Researcher: The surface this minibinder covers is the edge of a sheet, with its neighboring loops, on a DUF4232 domain-containing protein from Streptomyces.

The target sequence is MLLTATNTGSVPCNAYGAPYLRWDDGQAATTFLEASKPQAVLTLAPGESAYAGIMYQSADGSGSEGHTARALGVLFGNRAGDGSTGPSVRLTLPNGGVHTDSSAWVTYWQSRSEDALAW

The binder starts as QLEFTEEQVERAVEVLRELAEEDPRFAEKGYPIIKLDDEDNYYLNFLSDDEDSEEKQREIEALIRLALENQ

Folding the sequences together gives this model.
């Protein structure tokens, strides 16, 4: 799955780290794929987009405690890297939901959708 | 929280631009619209460390909702 965030404002903004994802009302944020971490902070000019790749289950079958999630909560990371900023956005998952488990992961924000989907 | 079609996204951007021109509080922030894959549903959020970001988001959502209802 591809998460796209587009800066629709009139000033540049930064996409810090990776999005914090929660499946339905889950307590733990989804694991960040550390290998995807970019070398620099992503700055989005007006109209530019950042991309994150989302895997709801790892292909290696390592996950546990799976369930079908209907919603995805998204929070943006703060500048300090120690938490989130702003309110949570709740997205509806496709196909009436997806089966997710503890092996789910999300990439860091990328400037190109191809880089977010390379994993 | 608001869901938008792609056409409604264009209207929401117009509302955000007008707010930024009228009120400096809204000129200093980025306003990301979030989508999952290629779905037509878009979601508004703020990138802000501001303590009142939830209040600002509710205010903007109310103004955008009113603008969409008057189309």
């Amino acid at each position: 799955m591809l998460l796209t965030a587009t800066n629709t404002g009139s000033v540049p903004c930064n996409a810090y780290g990776a999005p914090y994802l929660r499946w339905d009302d889950g307590q733990a944020a989804t694991t960040f794929l550390e290998a995807s971490k970019p070398q620099a902070v992503l700055t989005l000019a007006p109209g530019e987009s950042a991309y994150a790749g989302i895997m709801y289950q790892s292909a290696d079958g390592s996950g546990s405690e799976g369930h079908t999630a209907r919603a995805l909560g998204v929070l943006f990371g703060n500048r300090a890297g120690d938490g989130s900023t702003g309110p949570s956005v709740r997205l509806t998952l496709p196909n009436g939901g997806v089966h997710t488990d503890s092996s789910a992961w999300v990439t860091y924000w990328q400037s190109r959708s191809e880089d977010a989907l390379a994993w | 929280q608001l869901e938008f079609t792609e056409e409604q996204v264009e209207r929401a951007v117009e509302v955000l631009r007008e707010l930024a021109e009228e009120d400096p509080r809204f000129a200093e922030k980025g306003y990301p619209i979030i989508k999952l894959d290629d779905e037509d549903n878009y979601y508004l959020n703020f990138l802000s460390d501001d303590e009142d970001s939830e209040e600002k988001q509710r205010e903007i959502e109310a103004l955008i909702r009113l603008a969409l209802e008057n189309q």

How do they meet?

Modeller: Every structure and binding effect here is a computational prediction, with nothing measured. The binder's second strand pairs with the target's first through backbone hydrogen bonds at target L2, T4 and T6. Binder side chains also cover target F76, V89 and L91. Each variant is compared with the parent sequence, the best design so far.

Researcher: Take I33V with E54R. Binder I33 pairs with target T6 and rests against T8, while binder E54, in a helix, touches target P87.

Modeller: The modelled interaction gets weaker, and no reliable pose emerges. Valine may cover T8 less well, or the charge reversal may disturb the helix; the two effects cannot be separated.

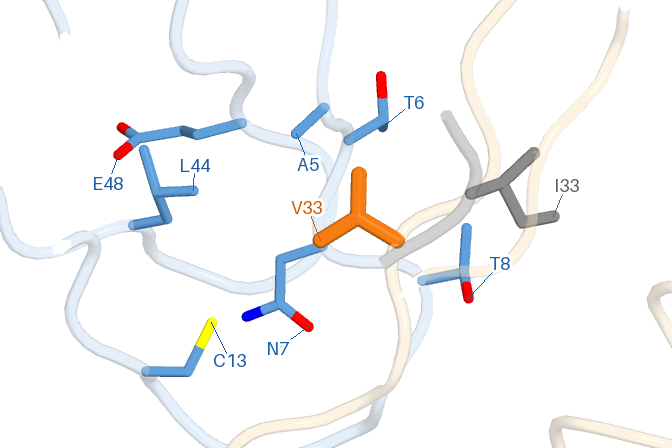
I33V near target T6 and T8, laid onto the earlier pose, with the old side chain gray, the new one orange and target residues blue. Here and below, any dashes link polar atoms that lie close in one sampled model; the text goes by what most predictions agree on, which may be fewer bonds.

Researcher: What about P32F and D37N? P32, in the pairing strand, touches target F76. D37, just beyond it, touches target M1 and hydrogen-bonds to the L2 backbone.

Modeller: The pair is computed to be favorable and enters the parent sequence. N37 keeps the same contacts, while F32 reaches target A5, T6, N7, C13 and L44 as well as F76. The ring probably fills space that proline leaves empty, though N37 may contribute.

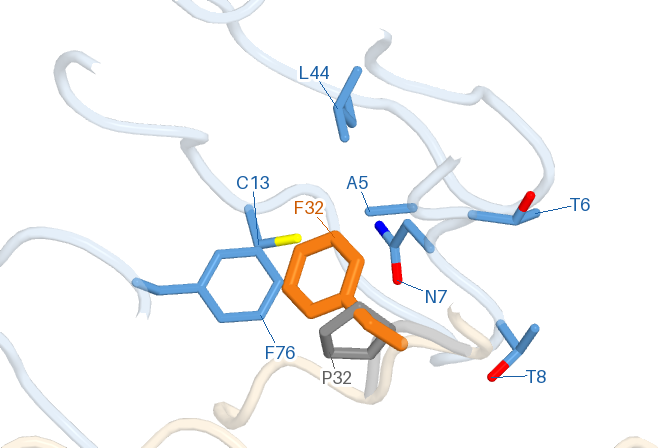
P32F among target A5, N7, C13, L44 and F76.

Researcher: And Q1N, E39Y and F46D? Q1 touches target V89 and hydrogen-bonds to the R90 backbone. Loop residues E39 and F46 graze target P94 and P87, respectively.

Modeller: That is computed to be strongly unfavorable, with no dependable placement. Asparagine may fall short of R90, and a charge replacing F46 could unsettle the binder's fold.

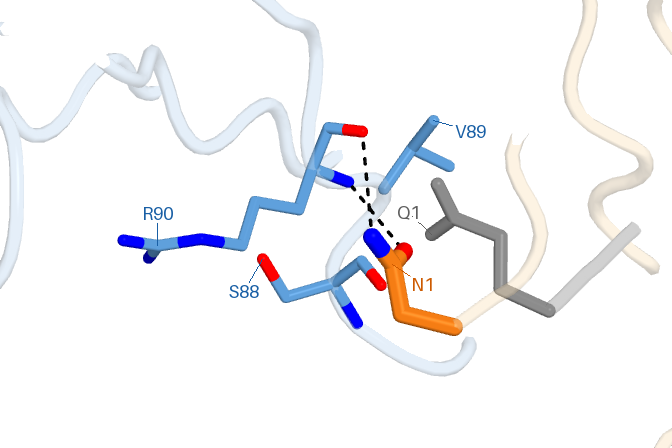
Q1N beside target S88, V89 and R90.

Researcher: Suppose F32M comes with D49H. F32 occupies the hollow by target C13 and F76, and loop residue D49 hydrogen-bonds to target T85.

Modeller: The modelled interaction weakens, leaving the pose uncertain. Flexible methionine may fill the hollow less firmly, and histidine may not reproduce the bond to T85.

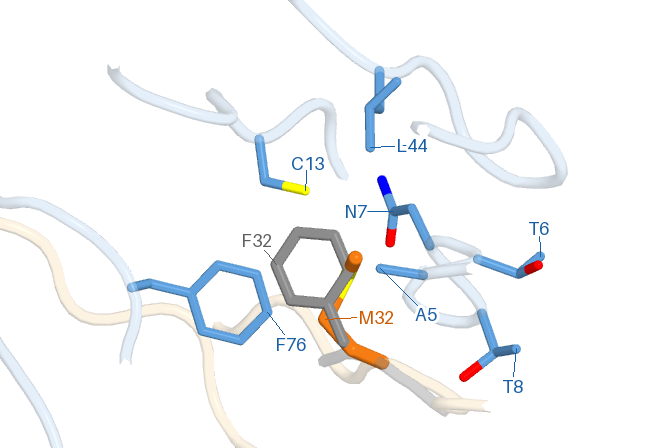
F32M with target A5, C13, L44 and F76.

Researcher: How do Q1H and K35L fare? Q1 bonds to the target R90 backbone, and K35 both pairs with and leans against target T4.

Modeller: The modelled interaction gets much weaker, and the binder has no trustworthy position. Leucine could still make the backbone bonds, so the cause may be its fit beside polar T4, or the loss of glutamine's reach.

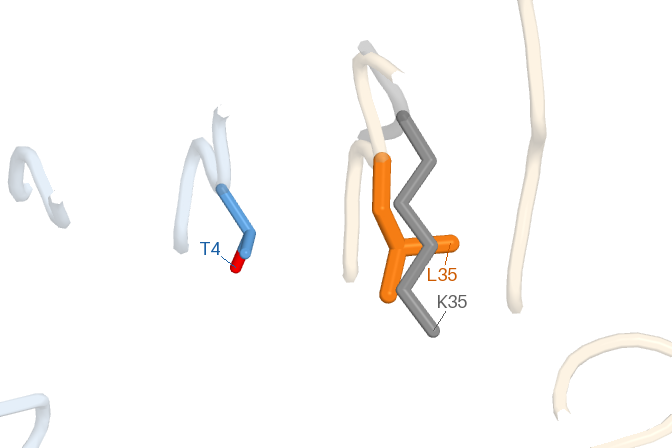
K35L next to target T4.

Researcher: Consider N45Q and L47P. N45, in the third strand, touches target F76 and V89; L47, in the following loop, also touches F76.

Modeller: Together they are computed to be favorable, and both stay. Those contacts persist, and Q45 hydrogen-bonds to the backbone of target V74 and P87. The longer amide plausibly bridges the two, while proline may steady the loop.

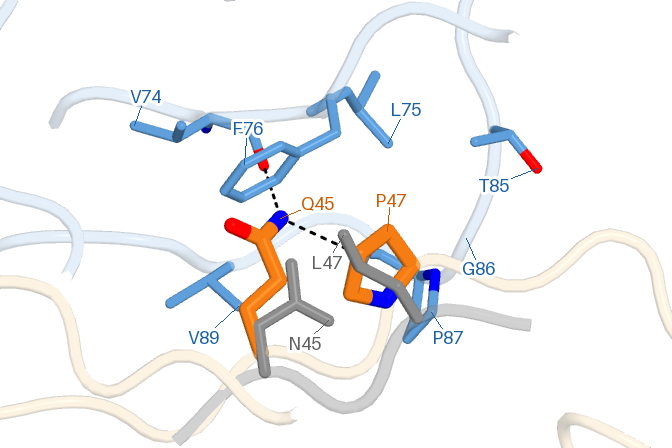
N45Q and L47P near target V74, F76, P87 and V89.

Researcher: What does Y31T do alone? This loop tyrosine hydrogen-bonds through its backbone to target T8 and lies against G9.

Modeller: Here the replacement is computed to be unfavorable. The T8 bonds survive, but the G9 contact goes. Binder L36 also leaves target L3 and L93, and binder S48 loses its bond to target T85, suggesting that the binder sits differently in this background.

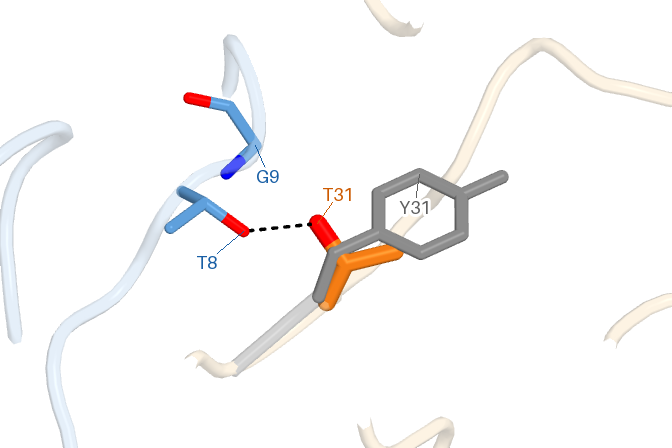
Y31T beside target T8 and G9.

Researcher: Then I33L, Q45E and P47A? I33 meets target T6 and T8, Q45 bonds to the backbone of target V74 and P87, and P47 touches target F76.

Modeller: The modelled interaction becomes far weaker. L33 keeps its contacts, but A47 leaves F76, and E45 touches F76, P87 and V89 without the hydrogen bonds. Binder Y43 also loses its bond to target T92. Charged glutamate cannot donate to backbone carbonyls, a likely part of the cost.

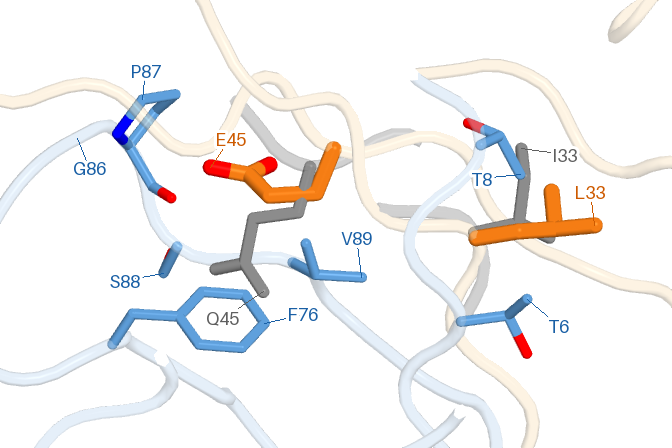
Q45E and I33L with target T6, T8, F76, P87 and V89.

Researcher: And K35H, at the lysine that pairs with and touches target T4?

Modeller: The modelled interaction is essentially unchanged, so the parent sequence keeps lysine. Histidine makes the same T4 contacts, with some reshuffling nearby. The backbone pairing probably matters more than lysine's charge.

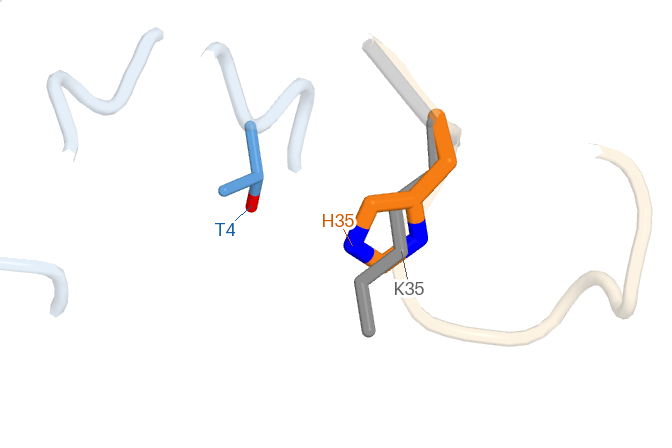
K35H against target T4.

Researcher: Take G30V, F32S and L36W. G30 skims target C13, F32 fills the adjacent hollow, and L36 rests on target M1, L3 and L93.

Modeller: This set is computed to be highly unfavorable, and no credible pose remains. Serine would leave the hollow largely empty, while tryptophan may crowd the other end of the strand.

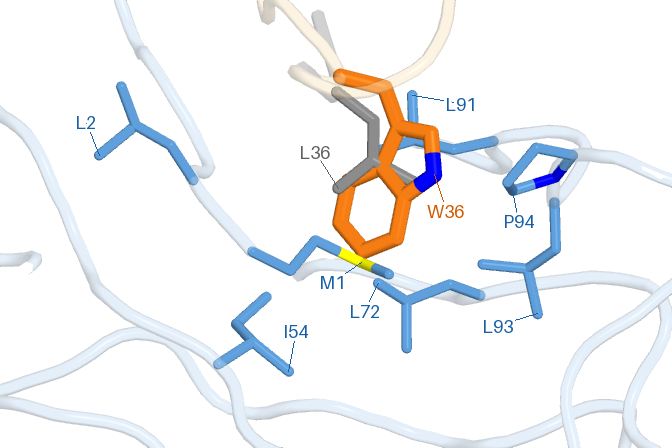
L36W among target M1, L2, L91 and L93.

Researcher: What of K29R with F32M? Loop residue K29 brushes target V11, and F32 sits between target C13 and F76.

Modeller: The modelled interaction gets weaker. R29 only grazes target S10 and V11, and M32 touches everything phenylalanine does, though binder Y43 loses its bond to target T92. Both variants carrying M32 fall behind, hinting that a rigid ring fits better, but neither isolates it.

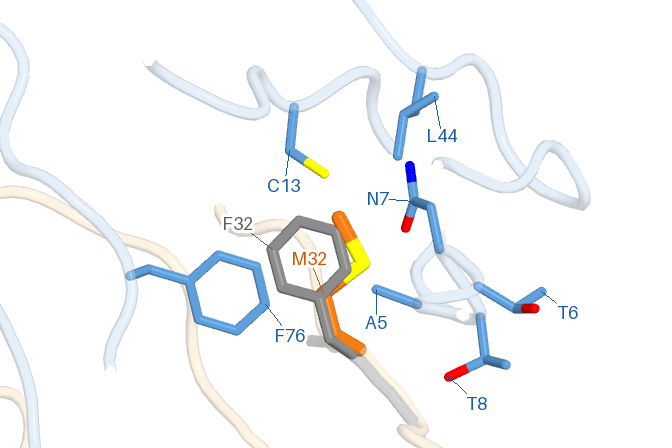
F32M amid target A5, N7, C13, L44 and F76.

Researcher: How about L16F, I33N and P47A? L16, in the first helix, lightly contacts target T8. I33 meets target T6 and T8, and P47 touches target F76.

Modeller: They are computed to be very unfavorable, with no settled binding geometry. Asparagine favors strands less than isoleucine does and could loosen the pairing, although either other replacement might be responsible.

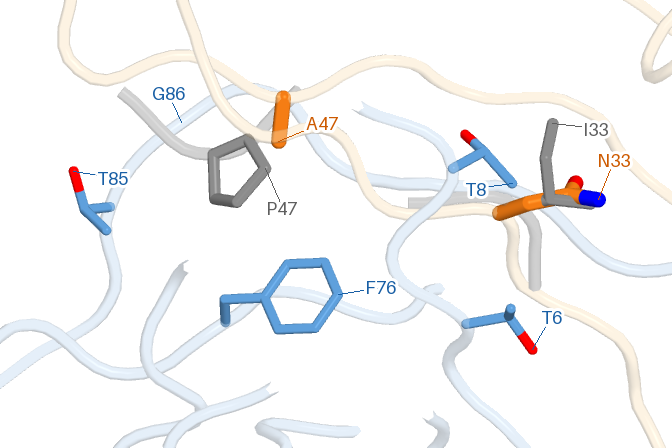
I33N and P47A near target T6, T8 and F76.

Researcher: Now N41R, Q45W and S48Y. N41, in the third strand, has no lasting target contact. Q45 bridges the target V74 and P87 backbones, and S48 bonds through its backbone to target T85.

Modeller: The modelled interaction gets stronger, and all three join the parent sequence. W45 spreads over target F76, T85, G86, P87 and V89 and still bonds to the P87 backbone. R41 reaches target T92, Y48 merely skims G86 and P87, and binder P47 leaves F76. Tryptophan offers both a broad face and a hydrogen-bond donor, which may explain the gain, though the credit is shared.

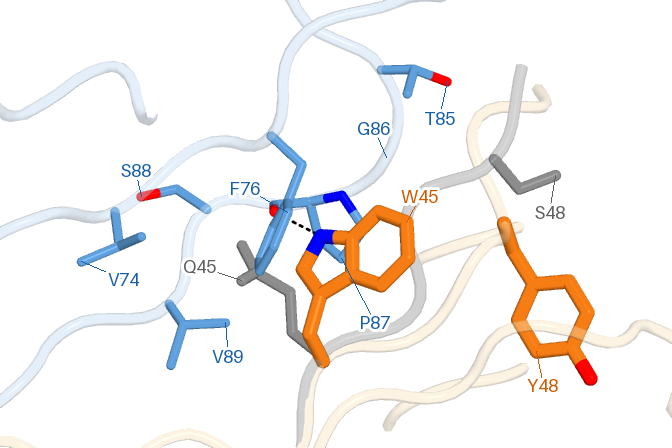
Q45W and S48Y by target F76, T85, G86, P87 and V89.

Researcher: What happens with Y43E? That third-strand tyrosine lies on target V89 and L91 and hydrogen-bonds to the T92 backbone.

Modeller: This replacement alone is computed to be severely unfavorable, and the pose becomes unreliable. It probably removes both the ring's cover and the hydroxyl's bond, while putting a charge against hydrophobic side chains.

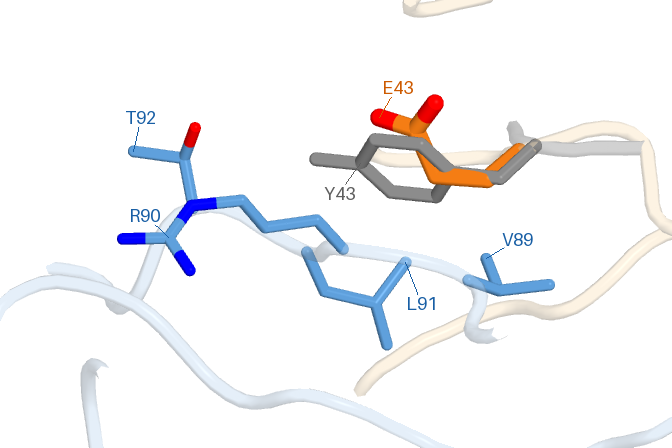
Y43E facing target V89, L91 and T92.

Researcher: And E10P, Y31T and Y42R? E10, in the first helix, and Y42, in the third strand, make no persistent target contact. Y31 bonds through its backbone to target T8.

Modeller: The combination is computed to be favorable and carries forward. P10 and R42 stay off the target, T31 adds a side-chain bond to T8, and binder R17 bonds to the target G9 backbone. Since Y31T alone is unfavorable in an earlier parent, its effect seems to depend on the surrounding sequence, or the other two supply the gain.

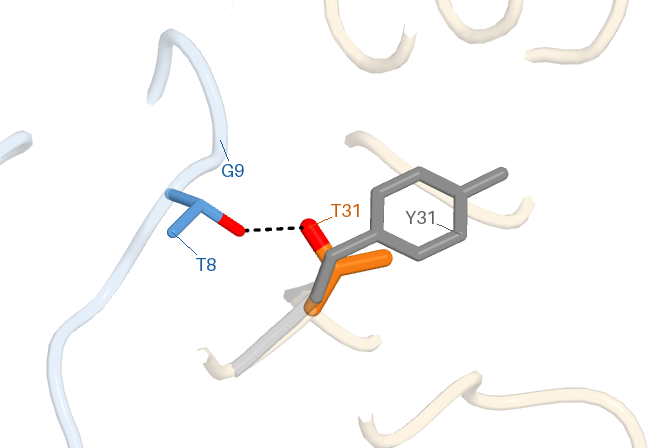
Y31T with target T8 and G9.

Researcher: Does K35H differ in this parent sequence, where K35 still pairs with and touches target T4?

Modeller: It is again computed to be neutral, and lysine stays. H35 preserves the T4 contacts. Binder T31 gains a bond to target G9 and binder L36 touches target L3, without apparent benefit.

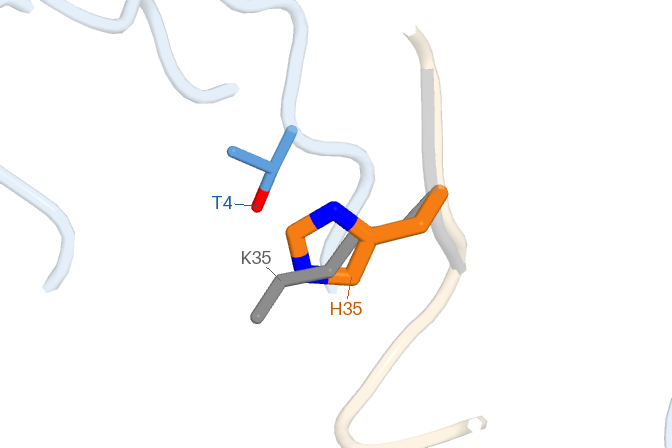
K35H alongside target T4.

Researcher: What about G30P? That loop glycine currently has no stable target contact.

Modeller: The modelled interaction holds about level, so glycine remains. P30 touches target C13 and binder T31 bonds to the target G9 backbone, but binder R17 loses its own bond there. The changes may cancel.

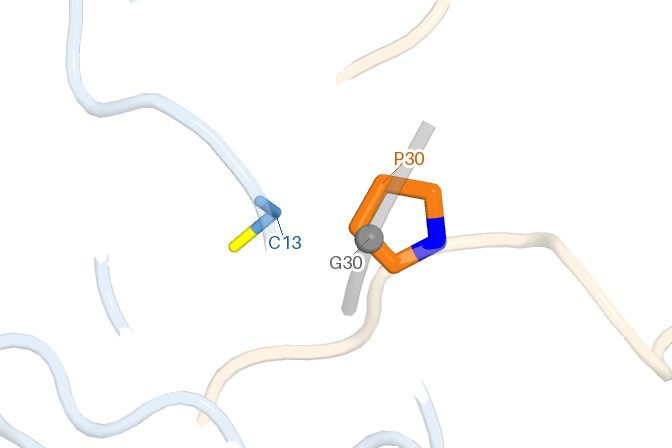
G30P beside target C13.

Researcher: And F46L, where the phenylalanine just brushes target G86 and P87?

Modeller: The modelled interaction strengthens, and leucine is adopted. L46 only grazes P87. Binder R17 gains contact with target S10, while binder Q1 and R41 lose contact with target V89 and T92, respectively. These contacts do not explain the gain.

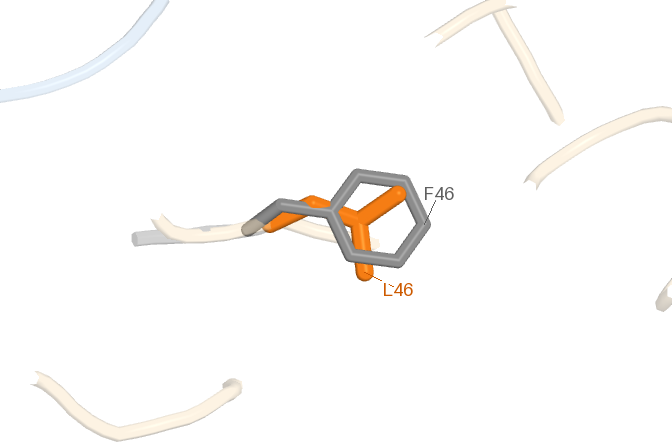
A close-up of binder F46L.

Researcher: With L46 present, what does G30P do? G30 still makes no lasting target contact.

Modeller: This time it is computed to be favorable, and it is kept. P30 again touches target C13. Binder T31 adds bonds to the backbone of target T8 and G9, and binder Q1 regains target V89. Proline may hold the loop in a shape that extends the pairing, with a benefit that depends on the background.

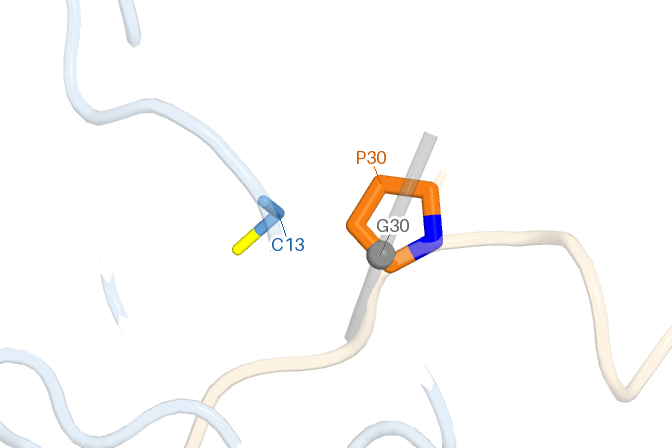
G30P against target C13.

Researcher: Which design comes out best overall?

Modeller: That last variant, whose modelled interaction is far stronger than the starting design's, with a confidently predicted interface.

Its sequence is QLEFTEEQVPRAVEVLRELAEEDPRFAEKPTFIIKLNDEDRRYLWLPYDDEDSEEKQREIEALIRLALENQ

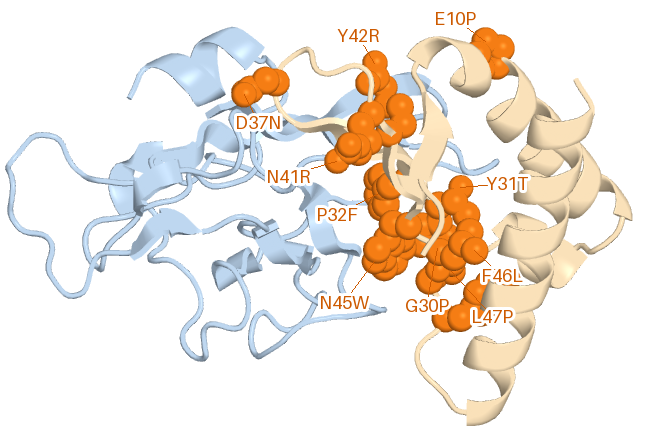
The final complex, with the target pale blue, the binder pale orange and side chains that differ from the start as orange spheres.

Researcher: So what does this target want from a binder?

Modeller: The predictions favor backbone pairing along target L2, T4, T6, T8 and G9, supplied by binder positions 31 to 37. Along it, they favor phenylalanine at 32 by target C13 and F76, and retain branched hydrophobic residues at 33, 34 and 36. Position 35 accepts lysine or histidine. Proline at 30 and threonine at 31 suit the loop only in some backgrounds.

On the neighboring surface, they favor rings that also donate hydrogen bonds: binder Y43 over target V89 and L91, and binder W45 over target F76 and P87. Leucine is preferred to phenylalanine at 46, and Q1 stays by the target R90 backbone.

The clearest thing to avoid is glutamate at 43. Glutamate at 45, methionine or serine at 32, and replacements of Q1 or I33 also look risky, though that evidence comes only from combined changes.